User: What is the target?

Reply: It is a DUF7344 domain-containing protein from Haladaptatus, possibly just one domain of it.

User: Here are the starting sequences.

Target: MARDTEDTLYDILLDPSLDDDVYRALASRRRRYAVYALMEWDRVSMDELADVLTGWLYASEYRMATPDDRNRLITELRHEHVHMLRKAGLAGYDSSGDGLVLPELAYPVARLLRWARRNEYPN

Nanobody: QVQLQESGGGLVQPGGSLRLSCAASGFTFSDYSMRWYRQAPGEEREFVAFINRSGFNINYADSVKGRFTISRDNGKNTLYLQMNSLKPEDTAVYFCVAQYSPSDRSWGQGTQVTVSS

A model of the two together, with the target as the first chain:
């Protein structure tokens, strides 16, 4: 809050402590939306995450998600996206191992995510 | 059995302050995100503030930004809401909410806050 009423993208992206793994993980809209779901609820099961993401992704494309769309998304989450999010420190498993939680984020990562959500996530 | 007990409500003049507490028991408090909601007579419940498990991620309703501060003490299993610069429109029953996941929420019984001009 010390410089203006909002962080600028320039100030956020120039933070030298941002990890390349974070940028690689956030290069996918599906992974960004997964992180936004974790920011909203802190913990989601895989099924809850798939439900939220099919709603958000297909609403933005002005079409209805099908059961096949949801199943394909779950497969992608399990085989690619969760791994990349965990490697970047953007998701962790809960104690049961079946749900995802938002880990504590380093300050520059948190700044980036708040900016991205504000500019991308529809109401 | 999730148990939530709010306290700290009362009658206060406009411009005054109150600190609400929510004592939690019967669950692992540090595994839950926490929220405050409020409900004025004849109205639907309204989101006030959110704090995640570790306290890292905090959000407020626009109507309370800059005036209210949510916090938690995981060592004492207690959620707080510091309410400053209170206005008559803040008059409501305030509810503590514990949330494990989008489909798993538990509500306290509420505490009355009255801001009388």
């Amino acid at each position: 809050m010390a410089r203006d009423t909002e962080d600028t993208l320039y100030d956020i992206l120039l933070d030298p402590s941002l990890d390349d793994d974070v940028y690689r993980a956030l290069a996918s809209r599906r992974r960004r939306y997964a992180v936004y779901a974790l920011m909203e609820w802190d913990r989601v099961s895989m099924d809850e995450l798939a439900d939220v993401l099919t709603g958000w992704l297909y609403a933005s494309e002005y079409r209805m998600a099908t059961p096949d769309d949801r199943n394909r998304l779950i497969t992608e989450l399990r085989h690619e996206h969760v791994h990349m999010l965990r490697k970047a420190g953007l998701a962790g498993y809960d104690s049961s191992g079946d749900g995802l939680v938002l880990p504590e984020l380093a300050y520059p990562v948190a700044r980036l995510l708040r900016w991205a959500r504000r500019n991308e996530y529809p109401n | 059995q999730v148990q939530l007990q709010e306290s700290g409500g009362g009658l206060v003049q406009p411009g005054g302050s109150l600190r609400l507490s929510c004592a939690a028991s019967g669950f692992t408090f540090s595994d839950y995100s926490m929220r405050w909601y409020r409900q004025a007579p004849g109205e639907e419940r309204e989101f006030v503030a959110f704090i995640n498990r570790s306290g890292f991620n905090i959000n407020y309703a626009d109507s309370v930004k800059g005036r209210f501060t949510i916090s938690r003490d995981n060592g004492k299993n207690t959620l707080y809401l510091q309410m400053n610069s209170l206005k008559p429109e803040d008059t409501a029953v305030y509810f503590c909410v514990a949330q494990y996941s989008p489909s798993d929420r538990s509500w306290g019984q509420g505490t009355q806050v009255t801001v009388s001009s």

Where is the site?

Reply: It spans the target's helical M39–W41, loop residue D42 and strand residues R43 and V44. Around them lie a loop bearing L102 and L105, and helices bearing E48, V52, A110, R114 and R117. Both chains are numbered sequentially, without an antibody scheme. All structures and effects on binding here are computed, not measured.

User: Taking the starting nanobody as the current lead, what about F56L with S101N? In CDR2, F56 grazes target L102 and L105; in CDR3, S101 hydrogen-bonds to target E48.

Reply: The calculation strongly disfavors the pair. No reliable pose emerges, and neither edit can be singled out.

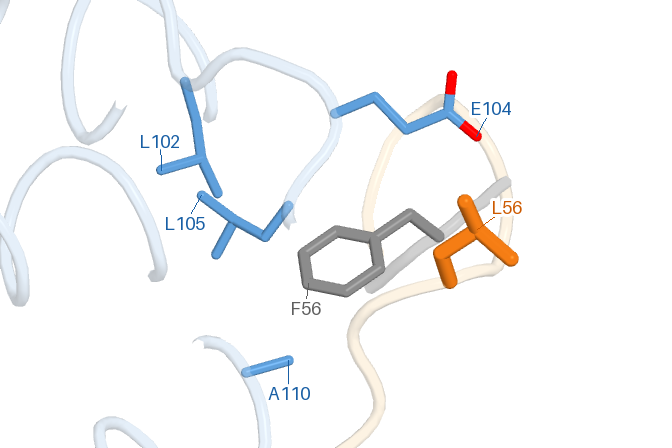
F56L near target L102, E104, L105 and A110, with the old side chain gray, the new orange and target residues blue. Only one of the repeated predictions is pictured each time, with dashes for its possible hydrogen bonds; some don't hold up in repeat predictions, and the text doesn't count them.

User: And R53K? This CDR2 arginine salt-bridges target D42, packs against D42 and V101, and hydrogen-bonds to L102's backbone.

Reply: It ranks far worse, with uncertain placement. Lysine keeps the charge, but probably cannot bridge D42 and L102 as arginine's broad guanidinium group does.

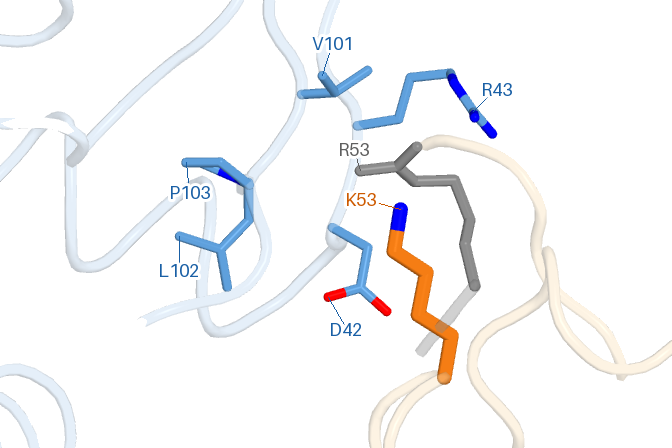
R53K near target D42, R43, V101 and L102.

User: What about R53L with Y100H? Y100, in CDR3, packs against and hydrogen-bonds to target R43.

Reply: This design is much less likely to bind, by the model, and has no dependable pose. Leucine cannot form the salt bridge, though either edit could be responsible.

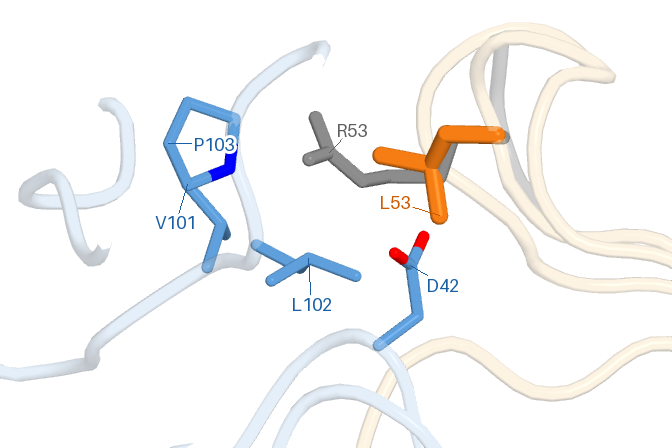
R53L overlaid on the lead's pose, near target D42, V101 and L102.

User: How about N52K and N57L in CDR2? N52 hydrogen-bonds to target D42, and N57 to M39's backbone.

Reply: Together they are expected to hurt badly. The pose is unresolved; losing the asparagines' short polar side chains may be why.

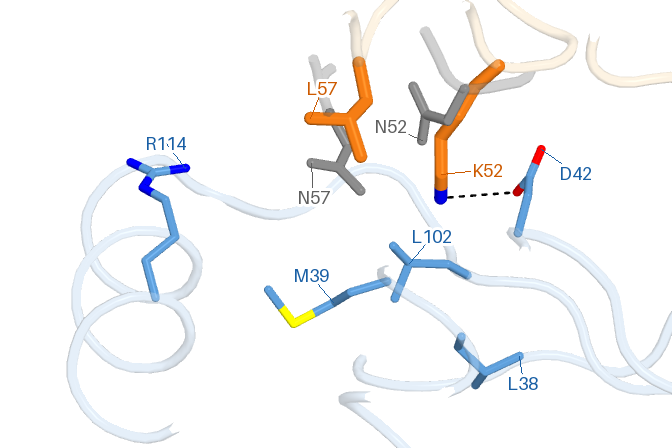
N52K and N57L near target M39, D42, L102 and R114.

User: What about Y100F plus R105E in CDR3? Y100 meets target R43, while R105 has no consistent partner.

Reply: The pair ranks far worse and docks unconvincingly. It removes a hydroxyl and reverses a charge, and this design cannot separate those effects.

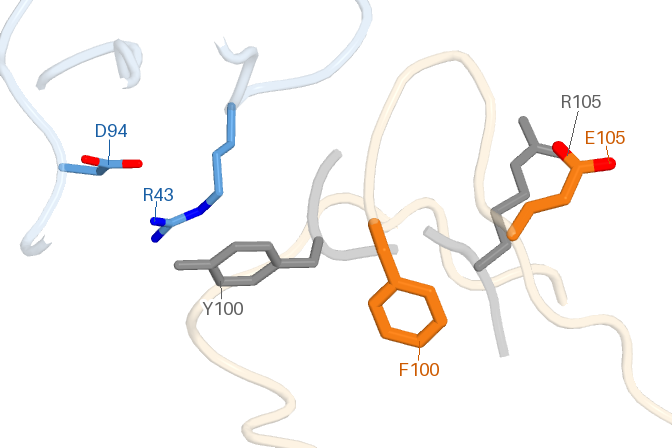
Y100F and R105E with target R43 and D94.

User: What does R53Y do to the link with target D42 and L102?

Reply: It is computed to be very unfavorable, leaving the pose in doubt. With lysine also faring poorly, the position seems to need arginine's shape as well as its charge.

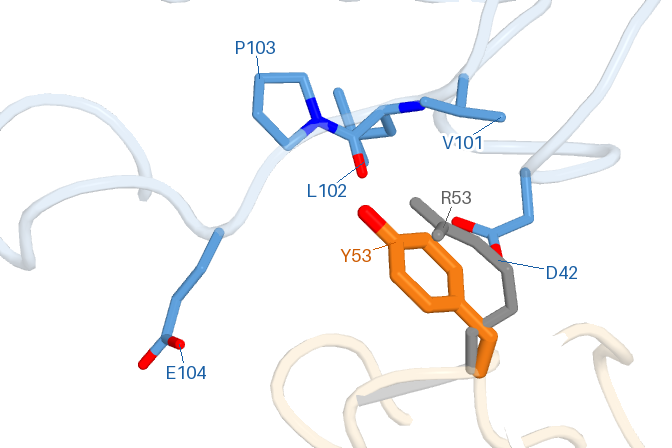
R53Y overlaid on the lead's pose, near target D42, V101 and L102.

User: And Q99K with Y100L? Q99, in CDR3, brushes target W41, and Y100 lies against R43.

Reply: The calculation heavily disfavors them and finds no trustworthy pose. Losing the ring, or adding positive charge near R43, could contribute.

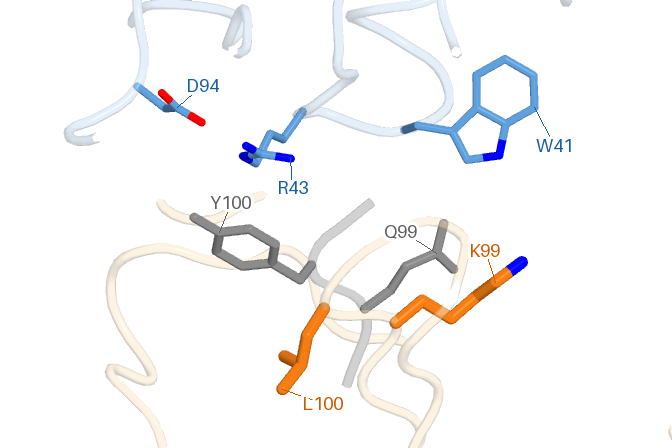
Q99K and Y100L overlaid on the lead's pose, near target W41, R43 and D94.

User: What of I58V with Y100N? I58, in CDR2, skims target R114, while Y100 leans on R43.

Reply: This ranks far worse, without a clear pose. Asparagine offers R43 little packing surface, but the valine's effect is not isolated.

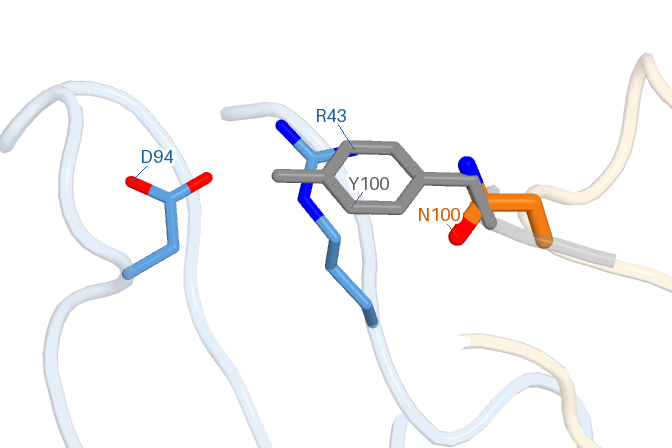
Y100N near target R43 and D94.

User: What about S101T alone, where serine hydrogen-bonds to target E48?

Reply: It is expected to hurt greatly, and the complex becomes uncertain. The hydroxyl remains, so the added methyl may crowd the site or bend CDR3.

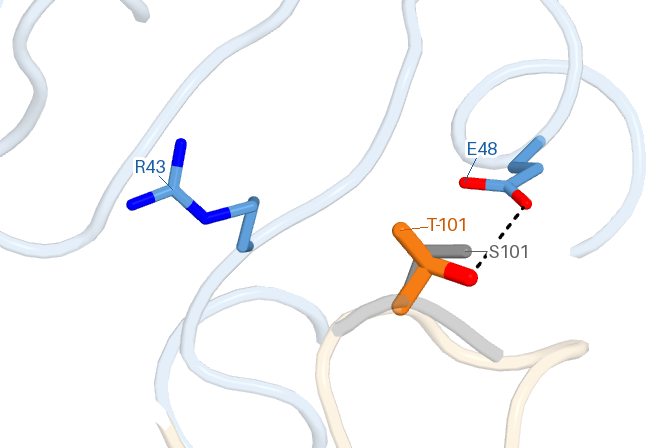
S101T near target R43 and E48.

User: And F56W, where phenylalanine lightly touches target L102 and L105?

Reply: It ranks better and becomes the current lead. Tryptophan packs against target L102, E104 and L105, and binder N57 gains a hydrogen bond to target R114. The larger ring probably covers a mostly nonpolar patch that phenylalanine scarcely reaches.

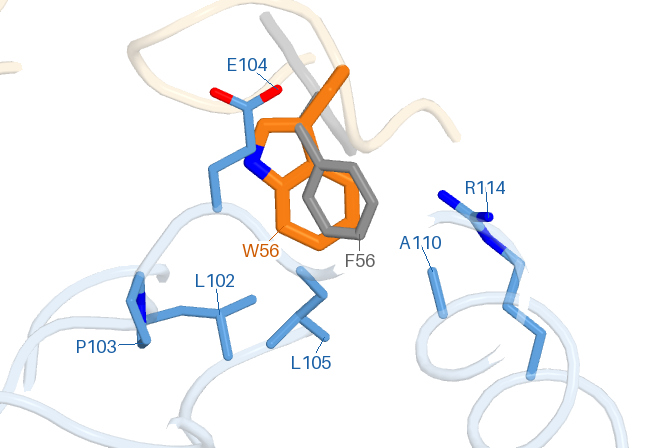
F56W near target L102, E104, L105 and R114.

User: With W56 kept, what about S33N and N52T? S33, in CDR1, grazes target W41 and D42; N52 packs against D42.

Reply: Binding becomes much less likely, by the model, with no settled pose. Both edits change side-chain shape beside D42, where room may be limited.

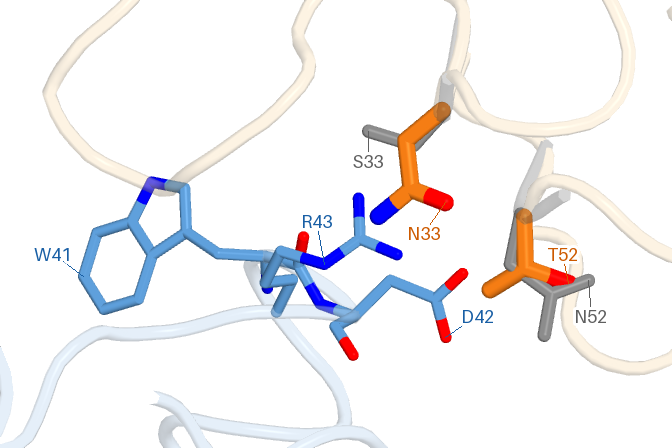
S33N and N52T overlaid on the lead's pose, near target W41, D42 and R43.

User: And D31K with Y100S? The backbone of D31, in CDR1, hydrogen-bonds to target R43, against which Y100 packs.

Reply: They rank far worse, and placement is unreliable. Lysine might repel R43 and serine might leave it uncovered; either could matter.

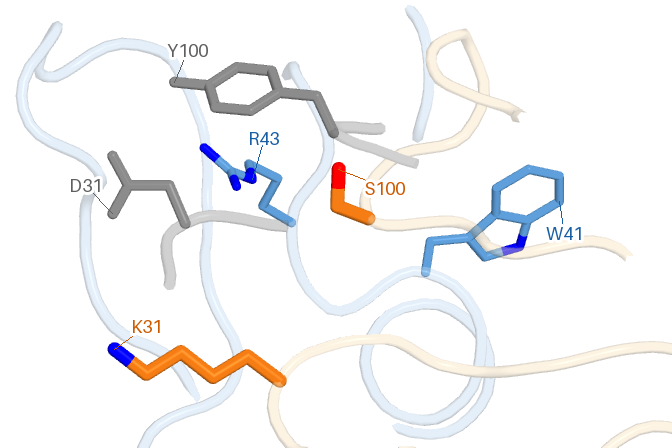
D31K and Y100S near target W41 and R43.

User: What about P102Y? This CDR3 proline rests against target W41, V44 and E48.

Reply: The calculation disfavors it. Tyrosine packs against target W41, E48 and V52 and forms a backbone-to-backbone hydrogen bond with R43, which binder Y100 and S101 also engage further. These contacts do not explain the decline.

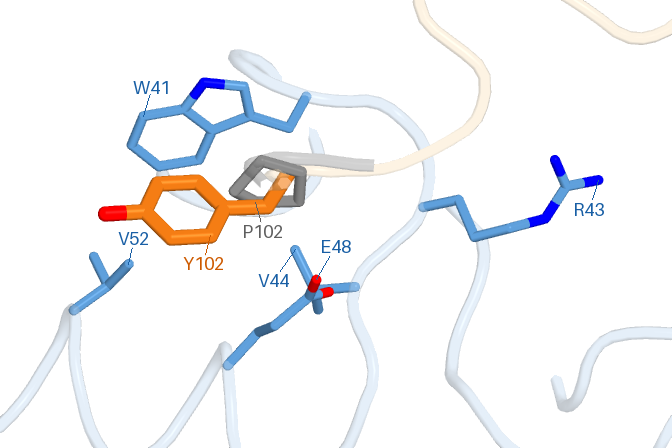
P102Y near target W41, R43, V44, E48 and V52.

User: And Y100F alone, where tyrosine packs against target R43?

Reply: It is computed to be strongly unfavorable. Phenylalanine only skims R43, against which binder Y32 now packs, and binder R53 loses its salt bridge to target D42. Tyrosine's hydroxyl may help position the ring and, indirectly, the neighboring loops.

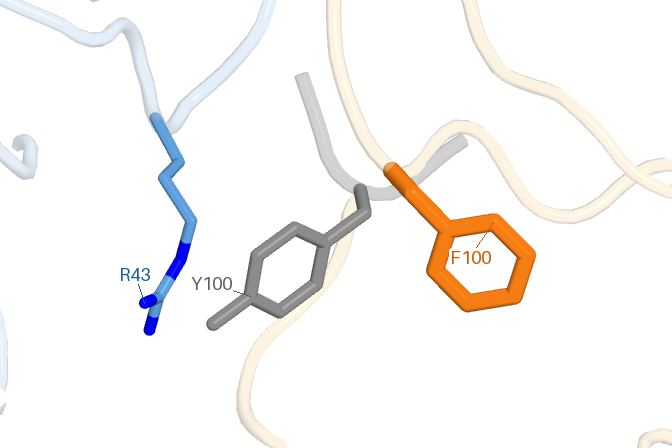
Y100F beside target R43.

User: What about F50N? F50, in CDR2, packs against target E40.

Reply: It ranks worse. Asparagine hardly reaches E40, and although binder R35 gains a salt bridge there, N57 loses its hydrogen bond to target R114. The ring's bulk probably helps seat CDR2.

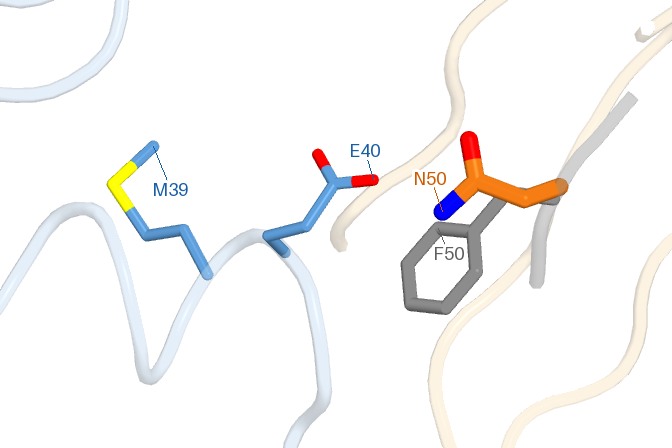
F50N near target M39 and E40.

User: And D31L, where the backbone hydrogen-bonds to target R43?

Reply: The ranking is essentially unchanged, so the current lead keeps D31. Leucine makes no lasting contact, suggesting that this position contributes little.

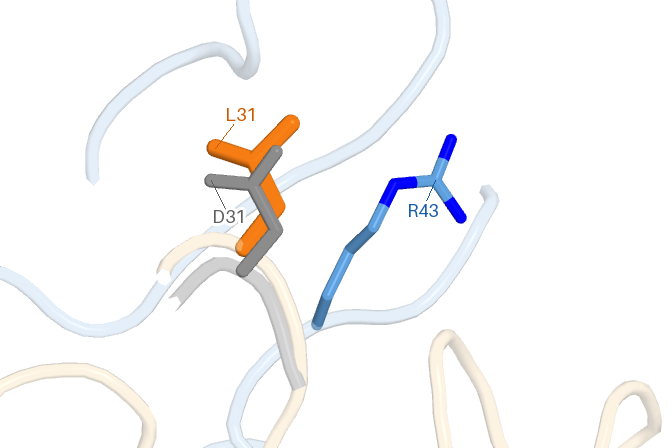
D31L near target R43.

User: What about N59K with P102Y? N59, in CDR2, has no regular partner, and P102 touches target W41, V44 and E48.

Reply: The calculation strongly favors the pair, which becomes the current lead. K59 salt-bridges target E40, despite lying near positively charged R117, and Y102 makes the same contacts as before. Binder R35 also salt-bridges E40, and S33 hydrogen-bonds to target D42. Since P102Y alone ranks worse, N59K makes the difference here, probably through charge pairing. Whether it needs Y102 is untested.

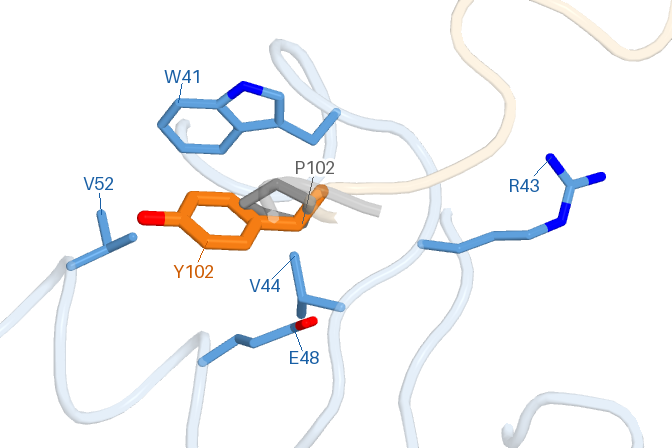
P102Y near target W41, R43, V44, E48 and V52.

User: Which design is best overall?

Reply: The one carrying F56W, N59K and P102Y. It ranks far better than the start, with a confidently predicted interface.

Its sequence: QVQLQESGGGLVQPGGSLRLSCAASGFTFSDYSMRWYRQAPGEEREFVAFINRSGWNIKYADSVKGRFTISRDNGKNTLYLQMNSLKPEDTAVYFCVAQYSYSDRSWGQGTQVTVSS

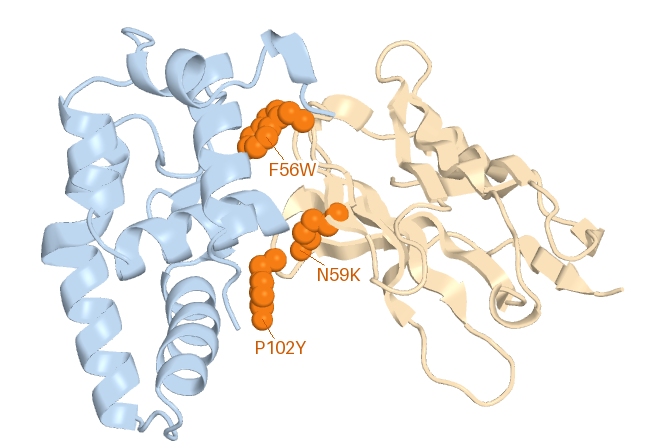
The whole final complex, with the target pale blue, the binder pale orange and the side chains changed from the start as orange spheres.

User: What does this target want from a binder?

Reply: The predictions favor a binder built around target E40–R43. Target E40 suits positive partners at binder positions 35 and 59, with F50's ring alongside. D42 suits arginine at 53, which also reaches target L102's backbone, and R43 suits tyrosine at 100.

Beside this core, the predictions favor tryptophan at binder position 56, which ends up against target M39, L105, A110 and R114, and a small serine at 101. Binder N57 hydrogen-bonds to target M39's backbone, and S103 to E48. Binder Y102 covers target W41, E48 and V52, but is favored only alongside K59, while position 31 tolerates leucine.

Avoid shrinking F50 or replacing R53, Y100 or S101: at those last positions, even close chemical relatives are predicted to hurt binding badly.